# Reading the interface of a minibinder for riboflavin synthase

The starting design is an 86-residue minibinder that lays its first and third helices against riboflavin synthase.

Target: MFTGLVEEMGTVRGVTRGEDSFTLEIGAGVVLDDVKLGDSIAVNGVCLSVTEFGADWFRVGLAPETLRRTDLGDLTEGMRVNLERSVLPTTRMGGHYVQGHVDGTGRIASFEREADALWVRIETDPALMKYVVEKGYVAVDGTSLTVVETGADWFTLTLVAHTQPLIVLPTKAPGDRVNIEADIMAKYAEKILEARR

Starting binder: SSPIEDEMGDIWLDLLGQVLSDDFMAKASDQDFFMAYFYLHIAAAILAGMEEPEELEKHKGETLEQKKARFMKHANKVIKIIKKYQ

This is the structural model for those sequences.
């Protein structure tokens, strides 16, 4: 379980392809303070199990499906990633409930400044948009963000100045992929309403 | 769905509407909003049968009345938080 409050940005140190495996090595600090083998860490909002770690790095293995369905397949050495440890719900927190199960990807259409705020427009599969509503939550690369505007295949976000240096999204460019996880509350509501018909 | 499940669904949808209302969102502290939203998640997972496998096994064989009692434990926490701001 995650909150969508990014604890730090990590740096990709290496990507190793084996016969049946893909291994990602990430430079990190804060998320390693209490790390144990098998712990869950969200990497750009993808819940992954730690297979090995050192003082300032950890490794995760990725399935081929994960590489195809998420922006983790785009990672190369030197790229930044959002990191969050799995947390207990009794901890004082902001954000929303994030499973770390990415629903799909989107692409950054544009960045636009309004004073010191940064507007981000993201285009995605229309099938995801039924779960993305104005004033609702969405996790973008594991960051819990409030949806501002929506269309048939796009939504917008604003990043306040304080958030911008803390997360990966402003380090990307138009055309880059982002991971999207819809707020599971929308899926719960859909299932509960369907059961009542 | 059963009448018991319909009742839980009515309660949950009503509480969701209150938590996401402009009035509550404007008044509630960040922590109280998060906790209300989180308890709604737990209640929804119980009602929808979308709990983690370990939690489902822990409650294997529960009756609908026992399921409602688990659901209401969390729904009542949401109600308590909402009442702070009414």
């Amino acid at each position: 379980m995650f909150t969508g409050l990014v604890e730090e940005m990590g740096t990709v140190r290496g990507v190793t392809r084996g016969e049946d495996s893909f291994t990602l090595e990430i430079g990190a600090g804060v998320v390693l303070d209490d790390v144990k083998l098998g712990d869950s860490i969200a990497v750009n909002g993808v819940c992954l199990s730690v297979t090995e770690f050192g003082a300032d790095w950890f490794r995760v293995g990725l399935a081929p499906e994960t590489l195809r369905r998420t922006d983790l397949g785009d990672l190369t050495e030197g790229m930044r990633v959002n990191l969050e440890r799995s947390v207990l719900p009794t901890t004082r927190m902001g954000g929303h409930y994030v499973q770390g199960h990415v629903d799909g990807t989107g692409r950054i259409a544009s960045f636009e400044r309004e004073a010191d705020a940064l507007w981000v427009r993201i285009e995605t599969d229309p099938a995801l948009m039924k779960y993305v509503v104005e004033k609702g939550y969405v996790a973008v690369d594991g960051t819990s963000l409030t949806v501002v505007e929506t269309g048939a295949d796009w939504f917008t976000l604003t990043l306040v100045a304080h958030t911008q240096p803390l997360i990966v999204l402003p380090t990307k460019a138009p055309g880059d992929r982002v991971n999207i996880e819809a707020d599971i509350m929308a899926k719960y509501a859909e299932k509960i309403l369907e059961a009542r018909r | 769905s059963s009448p018991i499940e319909d009742e839980m669904g009515d309660i949950w949808l009503d509480l969701l509407g209150q938590v996401l209302s402009d009035d509550f969102m404007a008044k509630a502290s960040d922590q109280d909003f998060f906790m209300a939203y989180f308890y709604l998640h737990i209640a929804a997972a119980i009602l929808a049968g979308m709990e983690e496998p370990e939690e489902l096994e822990k409650h294997k064989g529960e009756t609908l009345e026992q399921k409602k009692a688990r659901f209401m434990k969390h729904a009542n926490k949401v109600i308590k938080i909402i009442k702070k701001y009414q």

Binder helix 1 meets the target helix bearing M185, Y188, I192 and R196. Helix 2 reaches target K135, while helix 3 stretches from the target loop around M93 to Y188 and K191. Throughout, M1, F2, T3 and residues numbered 87 or higher belong to the target, and all others to the binder.

Every structure and binding verdict here comes from computation rather than experiment. Each step modifies the best design so far, called the reference. Changes come in groups, so explanations are inferences.

## Step 1: G9→V, F33→Q

Problem: G9 in helix 1 grazes I192 and R196, and F33 in helix 3 rests on Y137. Does this variant hold the target more tightly?

Solution: Seemingly yes, by prediction, and it becomes the reference. V9 packs against I192 and R196, while Q33 only brushes Y137. Valine may fill space that glycine leaves empty.

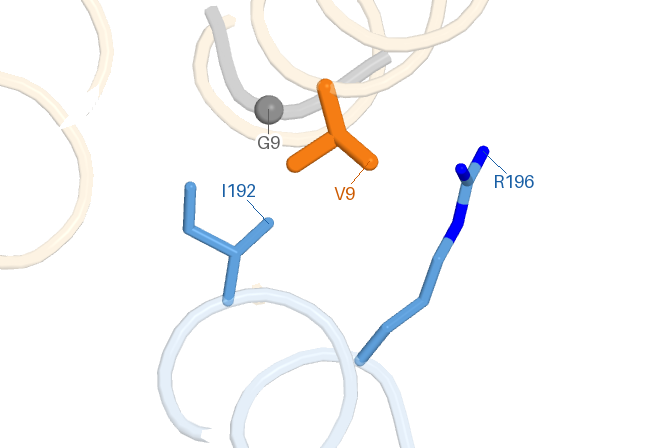
G9→V beside target I192 and R196, with the old side chain gray, the new one orange and target residues blue. Each close-up shows one of several predicted models, with close polar atoms joined by dashes; the discussion ignores those that don't recur across predictions.

## Step 2: V9→L, W12→M

Problem: V9 touches I192 and R196, and W12, a turn along, covers M185, A189 and I192. Does this variant bind less or more avidly?

Solution: Far less avidly, the prediction says. L9 keeps valine's partners, but M12 retains only I192, and the salt bridge from D10 to R196 disappears. Methionine probably cannot replace tryptophan's broad face.

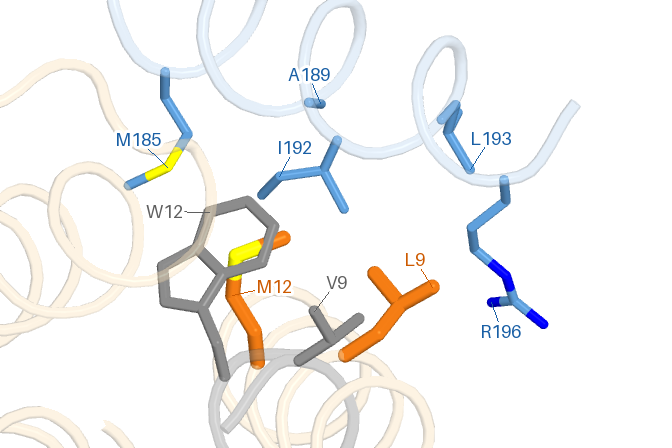
V9→L and W12→M near target M185, A189, I192 and R196.

## Step 3: M35→L, Y37→I, M50→Q

Problem: In helix 3, M35 skims M93, while Y37 contacts H96, Y137 and M185 and hydrogen-bonds to D183. Loop residue M50 meets Y188 and K191. Is this version a better binder?

Solution: No, it is predicted to be far poorer. No reliable bound arrangement emerges, so new contacts cannot explain why. Losing tyrosine's hydrogen bond is one possibility.

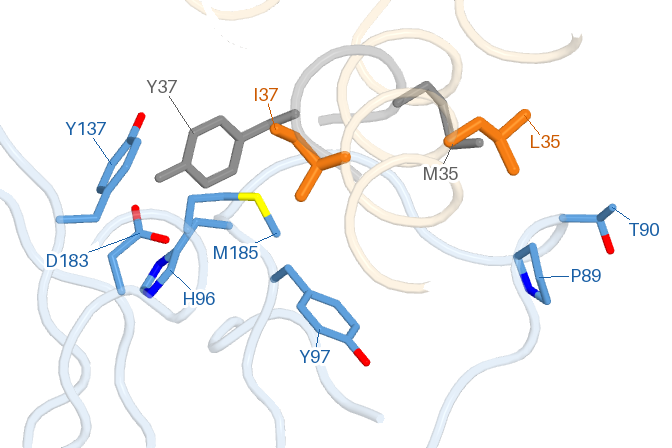
Y37→I and M35→L with target H96, Y137, D183 and M185.

## Step 4: Q33→M, H41→D, A48→E

Problem: Along helix 3, Q33 brushes Y137, H41 touches Y97 and hydrogen-bonds to Y188, and A48 meets K191 and I192. Does binding rise?

Solution: No, predicted binding falls sharply. M33 loses contact, although D41 hydrogen-bonds to Y97 and Y188 and E48 keeps alanine's partners. Burying a carboxylate at 41 may cost more than its bonds repay.

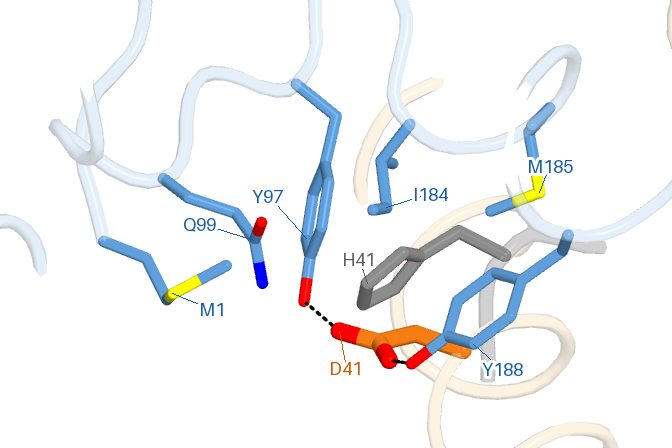
H41→D near target Y97 and Y188.

## Step 5: L40→Y, H41→R, A44→Q

Problem: Midway along helix 3, L40 lies on M185, H41 on Y97 and Y188, and A44 on Y188. Does binding improve?

Solution: No, modelled binding declines steeply, and the binder's placement is too uncertain to read contacts. The larger side chains may crowd a close-fitting surface.

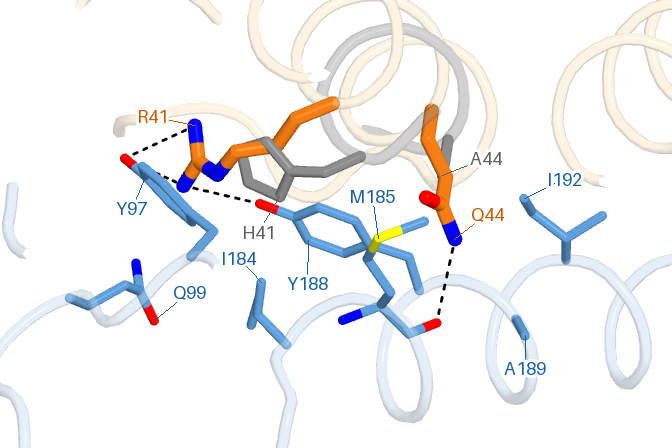
H41→R and A44→Q with target Y97, M185 and Y188.

## Step 6: V9→M, Q31→T, M35→K

Problem: V9 meets I192 and R196. Early in helix 3, Q31 hydrogen-bonds to the backbone of M93, a residue M35 grazes. Is binding increased, decreased or unchanged?

Solution: Decreased, as computed. M9 adds A195, but T31 loses the hydrogen bond and K35 finds no lasting partner. Threonine is probably too short to stand in for glutamine.

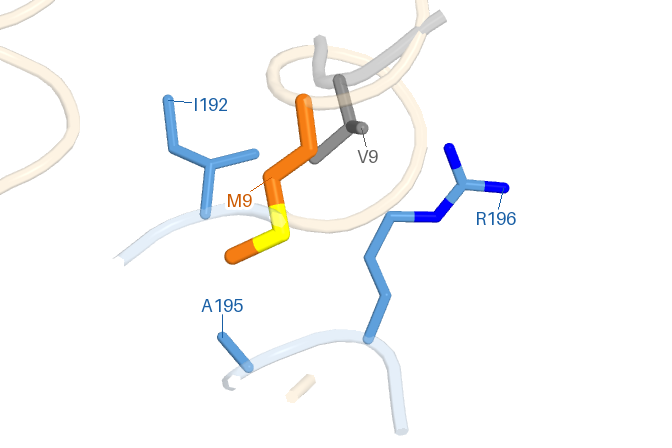
V9→M beside target I192, A195 and R196.

## Step 7: L20→Y, A45→Q, A48→L

Problem: L20 in helix 1 has no regular target partner. In helix 3, A45 touches Y188, and A48 touches K191 and I192. Does the grip tighten?

Solution: Seemingly yes, the predicted grip tightens, making this the reference. Y20 lies against Y137 and M185 and hydrogen-bonds to D183. L48 adds Y188, which Q45 now only skims. Longer reach at 20 and more nonpolar surface at 48 plausibly both help.

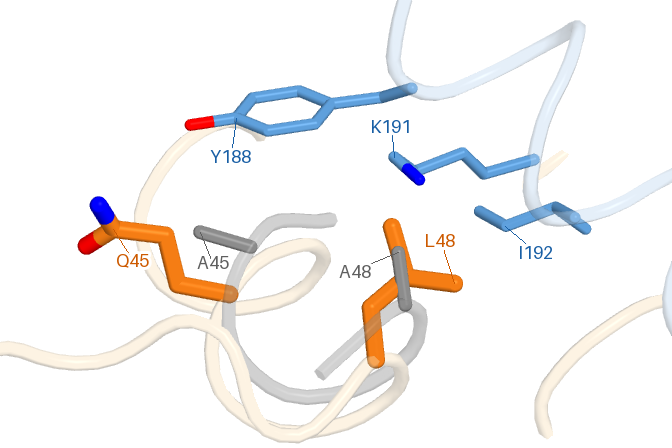
A48→L and A45→Q beside target Y188, K191 and I192.

## Step 8: W12→M, Y37→L, L48→F

Problem: W12 covers M185, Y188, A189 and I192; Y37 contacts H96, Y97, Y137, D183 and M185; L48 meets Y188, K191 and I192. Is binding less or more avid?

Solution: Less avid, by prediction. F48 keeps leucine's partners, but M12 holds only I192 and L37 only M185, and D22 loses its salt bridge to K135. Thinner contact at 12 and 37 is the likely cost.

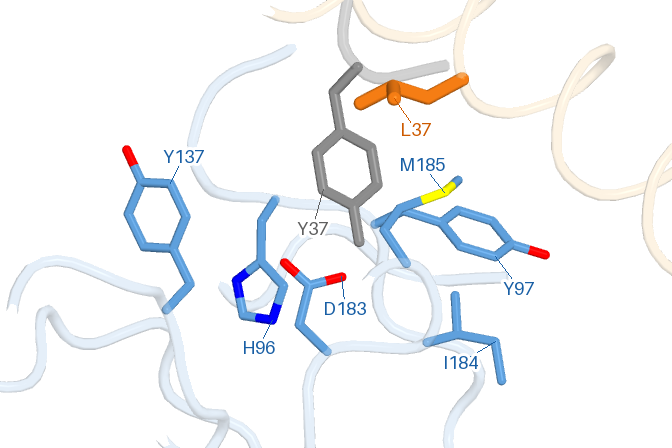
Y37→L among target H96, Y137, D183 and M185.

## Step 9: Y20→L, Y37→L, F38→V

Problem: Y20 and Y37 both hydrogen-bond to D183, and F38 in helix 3 rests on target M1. Is this a better binder than the reference?

Solution: No, it is expected to be poorer. V38 touches M1 and Y97, but L20 disengages and L37 keeps only M185. Neither leucine can offer D183 a hydrogen bond, which probably matters.

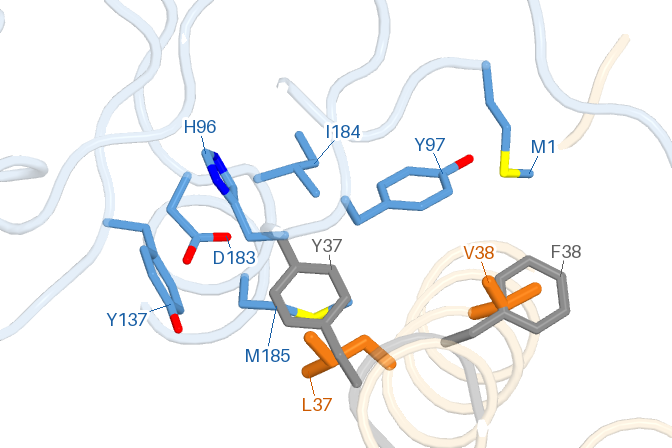
Y37→L and F38→V near target M1, Y97, D183 and M185.

## Step 10: Q31→I, F34→T, F38→V

Problem: Q31 touches M93, F34 in helix 3 nestles against target T3, M93, G94 and H96, and F38 meets M1. Does binding rise?

Solution: No, computed binding falls. I31 loses contact, V38 switches to M93, and T34 gives up T3 and H96 while hydrogen-bonding to the G94 backbone. Smaller side chains seem to underfill these loops.

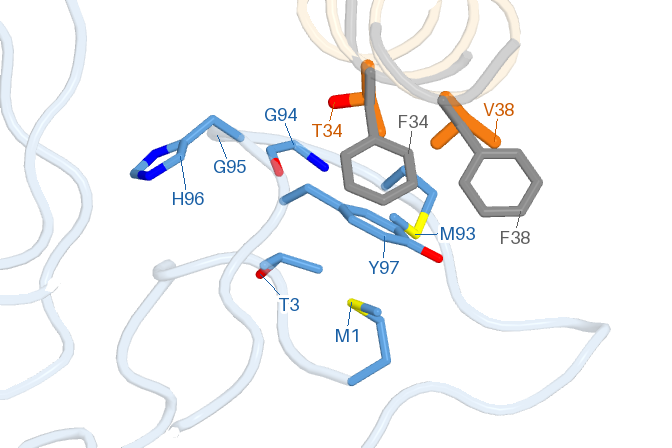
F34→T and F38→V near target M1, T3, M93, G94 and H96.

## Step 11: F34→Y, H41→Q, L47→G

Problem: F34 sits against T3, M93, G94 and H96; H41 touches Y97 and bonds to Y188; L47, late in helix 3, covers I192. Does binding improve?

Solution: No, predicted binding declines greatly. Y34 loses T3, Q41 adds M185 but drops the hydrogen bond, and G47 leaves I192. Glycine may both remove nonpolar cover and loosen the helix.

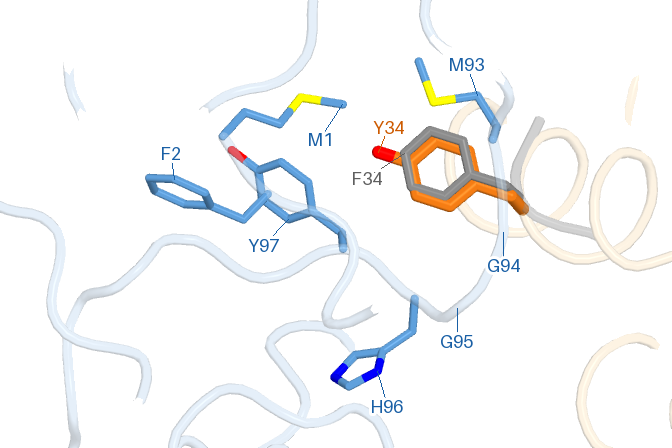
F34→Y beside target M93, G94 and H96.

## Step 12: V9→W, Y37→F, H41→Y

Problem: V9 meets I192 and R196, while Y37 hydrogen-bonds to D183 and H41 to Y188. Is binding increased, decreased or unchanged?

Solution: Greatly decreased, in the model. W9 adds A195 and Y41 adds I184 and M185, but F37 keeps only H96 and Y137, and both hydrogen bonds vanish. Aromatic bulk apparently cannot replace well-placed polar groups.

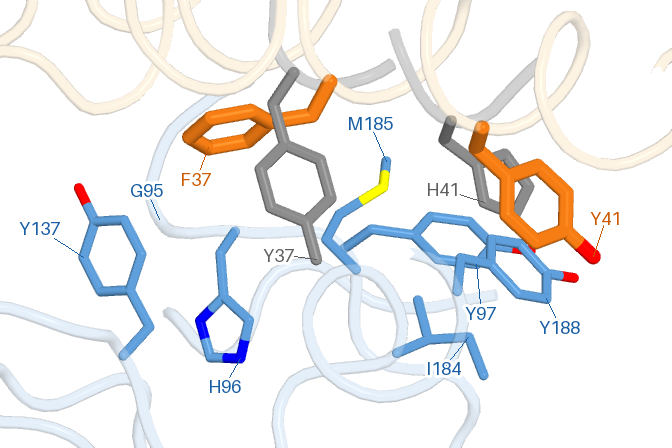
Y37→F and H41→Y near target H96, Y97, Y137 and Y188.

## Step 13: M25→R, F34→W, Y37→Q

Problem: M25 in helix 2 rests on Y137; F34 meets T3, M93, G94 and H96; Y37 bonds to D183 amid H96, Y97, Y137 and M185. Does this variant hold on more tightly?

Solution: Seemingly yes, its predicted grip is far tighter, and it becomes the reference. R25 keeps Y137 and hydrogen-bonds to the K135 backbone. W34 spreads over M1, T3, V87, M93, H96 and Y97, bonding to the backbones of F2 and H96. Q37 bonds to the Y97 backbone, while Y20 still serves D183. Fuller packing and new backbone bonds probably share the credit.

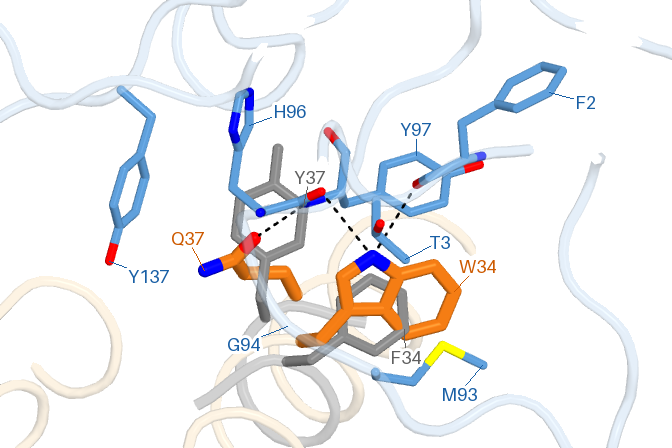
F34→W and Y37→Q among target F2, T3, M93, H96 and Y97.

## Step 14: Y20→F, H41→E

Problem: Y20 hydrogen-bonds to D183, and H41 now to both Y97 and Y188. Does this variant bind less or more avidly?

Solution: Far less avidly, as modelled. F20 keeps Y137 and M185 but loses D183, while E41 bonds to Y97, Q99 and Y188. The missing hydroxyl, a buried negative charge, or both may outweigh the added bond.

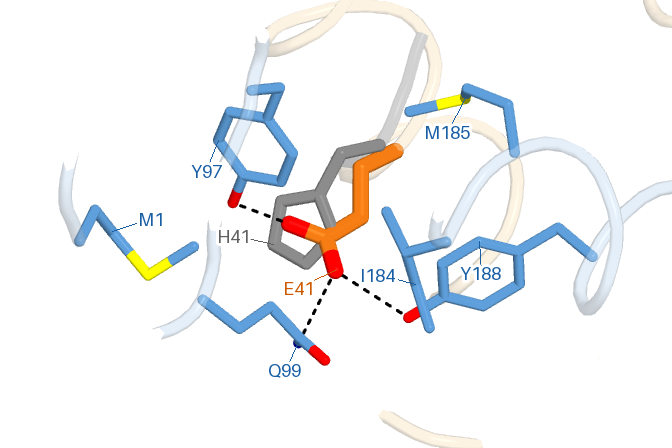
H41→E near target Y97, Q99 and Y188.

## Step 15: D22→K, Q31→M, L40→Y

Problem: D22 in helix 2 forms a salt bridge with K135, Q31 bonds to the M93 backbone, and L40 lies on M185. Is this version a better binder?

Solution: No, it is predicted to be much poorer. The binder shifts, K22 loses contact, M31 meets P89, and Y40 only grazes M185. Repulsion between the lysines and crowding at 40 are plausible causes.

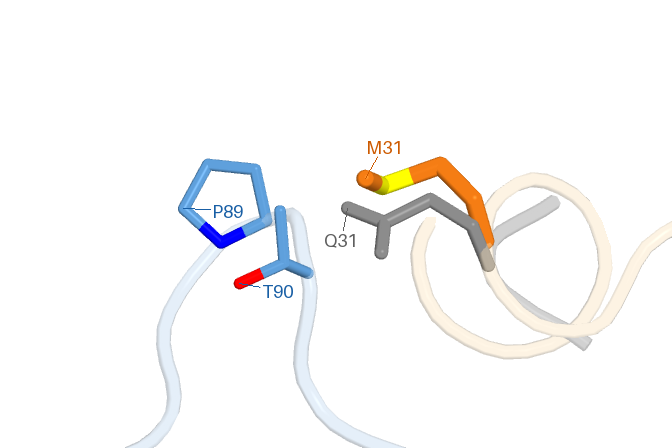
Q31→M near target P89 and T90, with the old binder overlaid on the new placement.

## Step 16: L13→V, L40→F, L47→S

Problem: L13 in helix 1 touches I192 and L193, L40 touches M185, and L47 touches I192. Does binding rise?

Solution: No, expected binding falls steeply. The binder moves, and although F40 keeps M185, V13 scarcely reaches I192 and S47 lets go. Stripping nonpolar cover from I192 probably unsettles the fit.

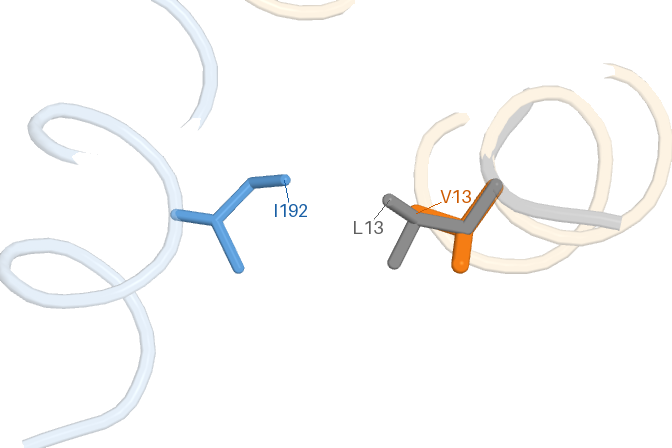
L13→V beside target I192, with the old binder overlaid on the new placement.

## Step 17: Y20→I, H41→F, L47→T

Problem: Y20 engages Y137, D183 and M185, H41 bonds to Y97 and Y188, and L47 covers I192. Does binding improve?

Solution: No, computed binding declines sharply. I20 and T47 lose contact, while F41 touches Y97, I184 and Y188 without hydrogen bonds. Lost polar links and lost packing likely both contribute.

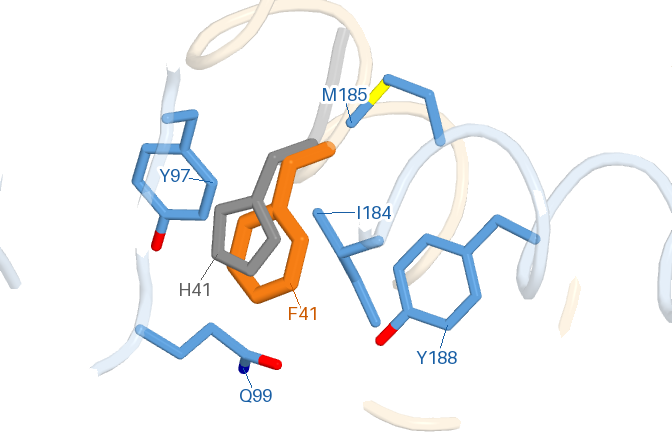
H41→F near target Y97, I184 and Y188.

## What the predictions favor

The best design in the series comes from step 13 and is predicted to bind far better than the start, with a confidently modelled interface. It carries G9→V, L20→Y, M25→R, F33→Q, F34→W, Y37→Q, A45→Q and A48→L.

Final binder: SSPIEDEMVDIWLDLLGQVYSDDFRAKASDQDQWMAQFYLHIAAQILLGMEEPEELEKHKGETLEQKKARFMKHANKVIKIIKKYQ

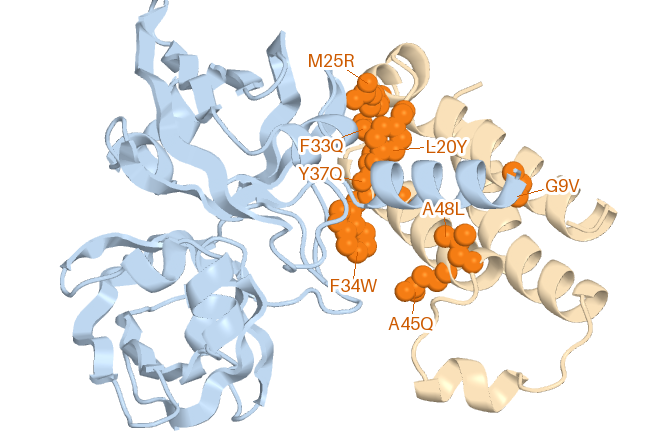
The final complex, with the target pale blue, the binder pale orange and side chains that differ from the start as orange spheres.

No change is tested alone, so these preferences rest on combinations. Against the target helix from M185 to R196, the predictions favor nonpolar cover from binder V9, W12, L13, L16, L40, L47, L48 and M50, with a small A44. In the loops around target M93 and H96, they favor tryptophan at 34, which can both pack and hydrogen-bond.

They also favor well-placed polar groups: binder Y20 for target D183, H41 for Y97 and Y188, and R25, Q31 and Q37 for the target backbone. Acidic D10 and D22 pair with target R196 and K135.

The predictions disfavor combinations that replace H41, put a nonpolar residue at 37, shrink W12, L13, L47 or the ring at 34, remove the hydroxyl of Y20, place an aromatic ring at 40, or reverse the charge at 22.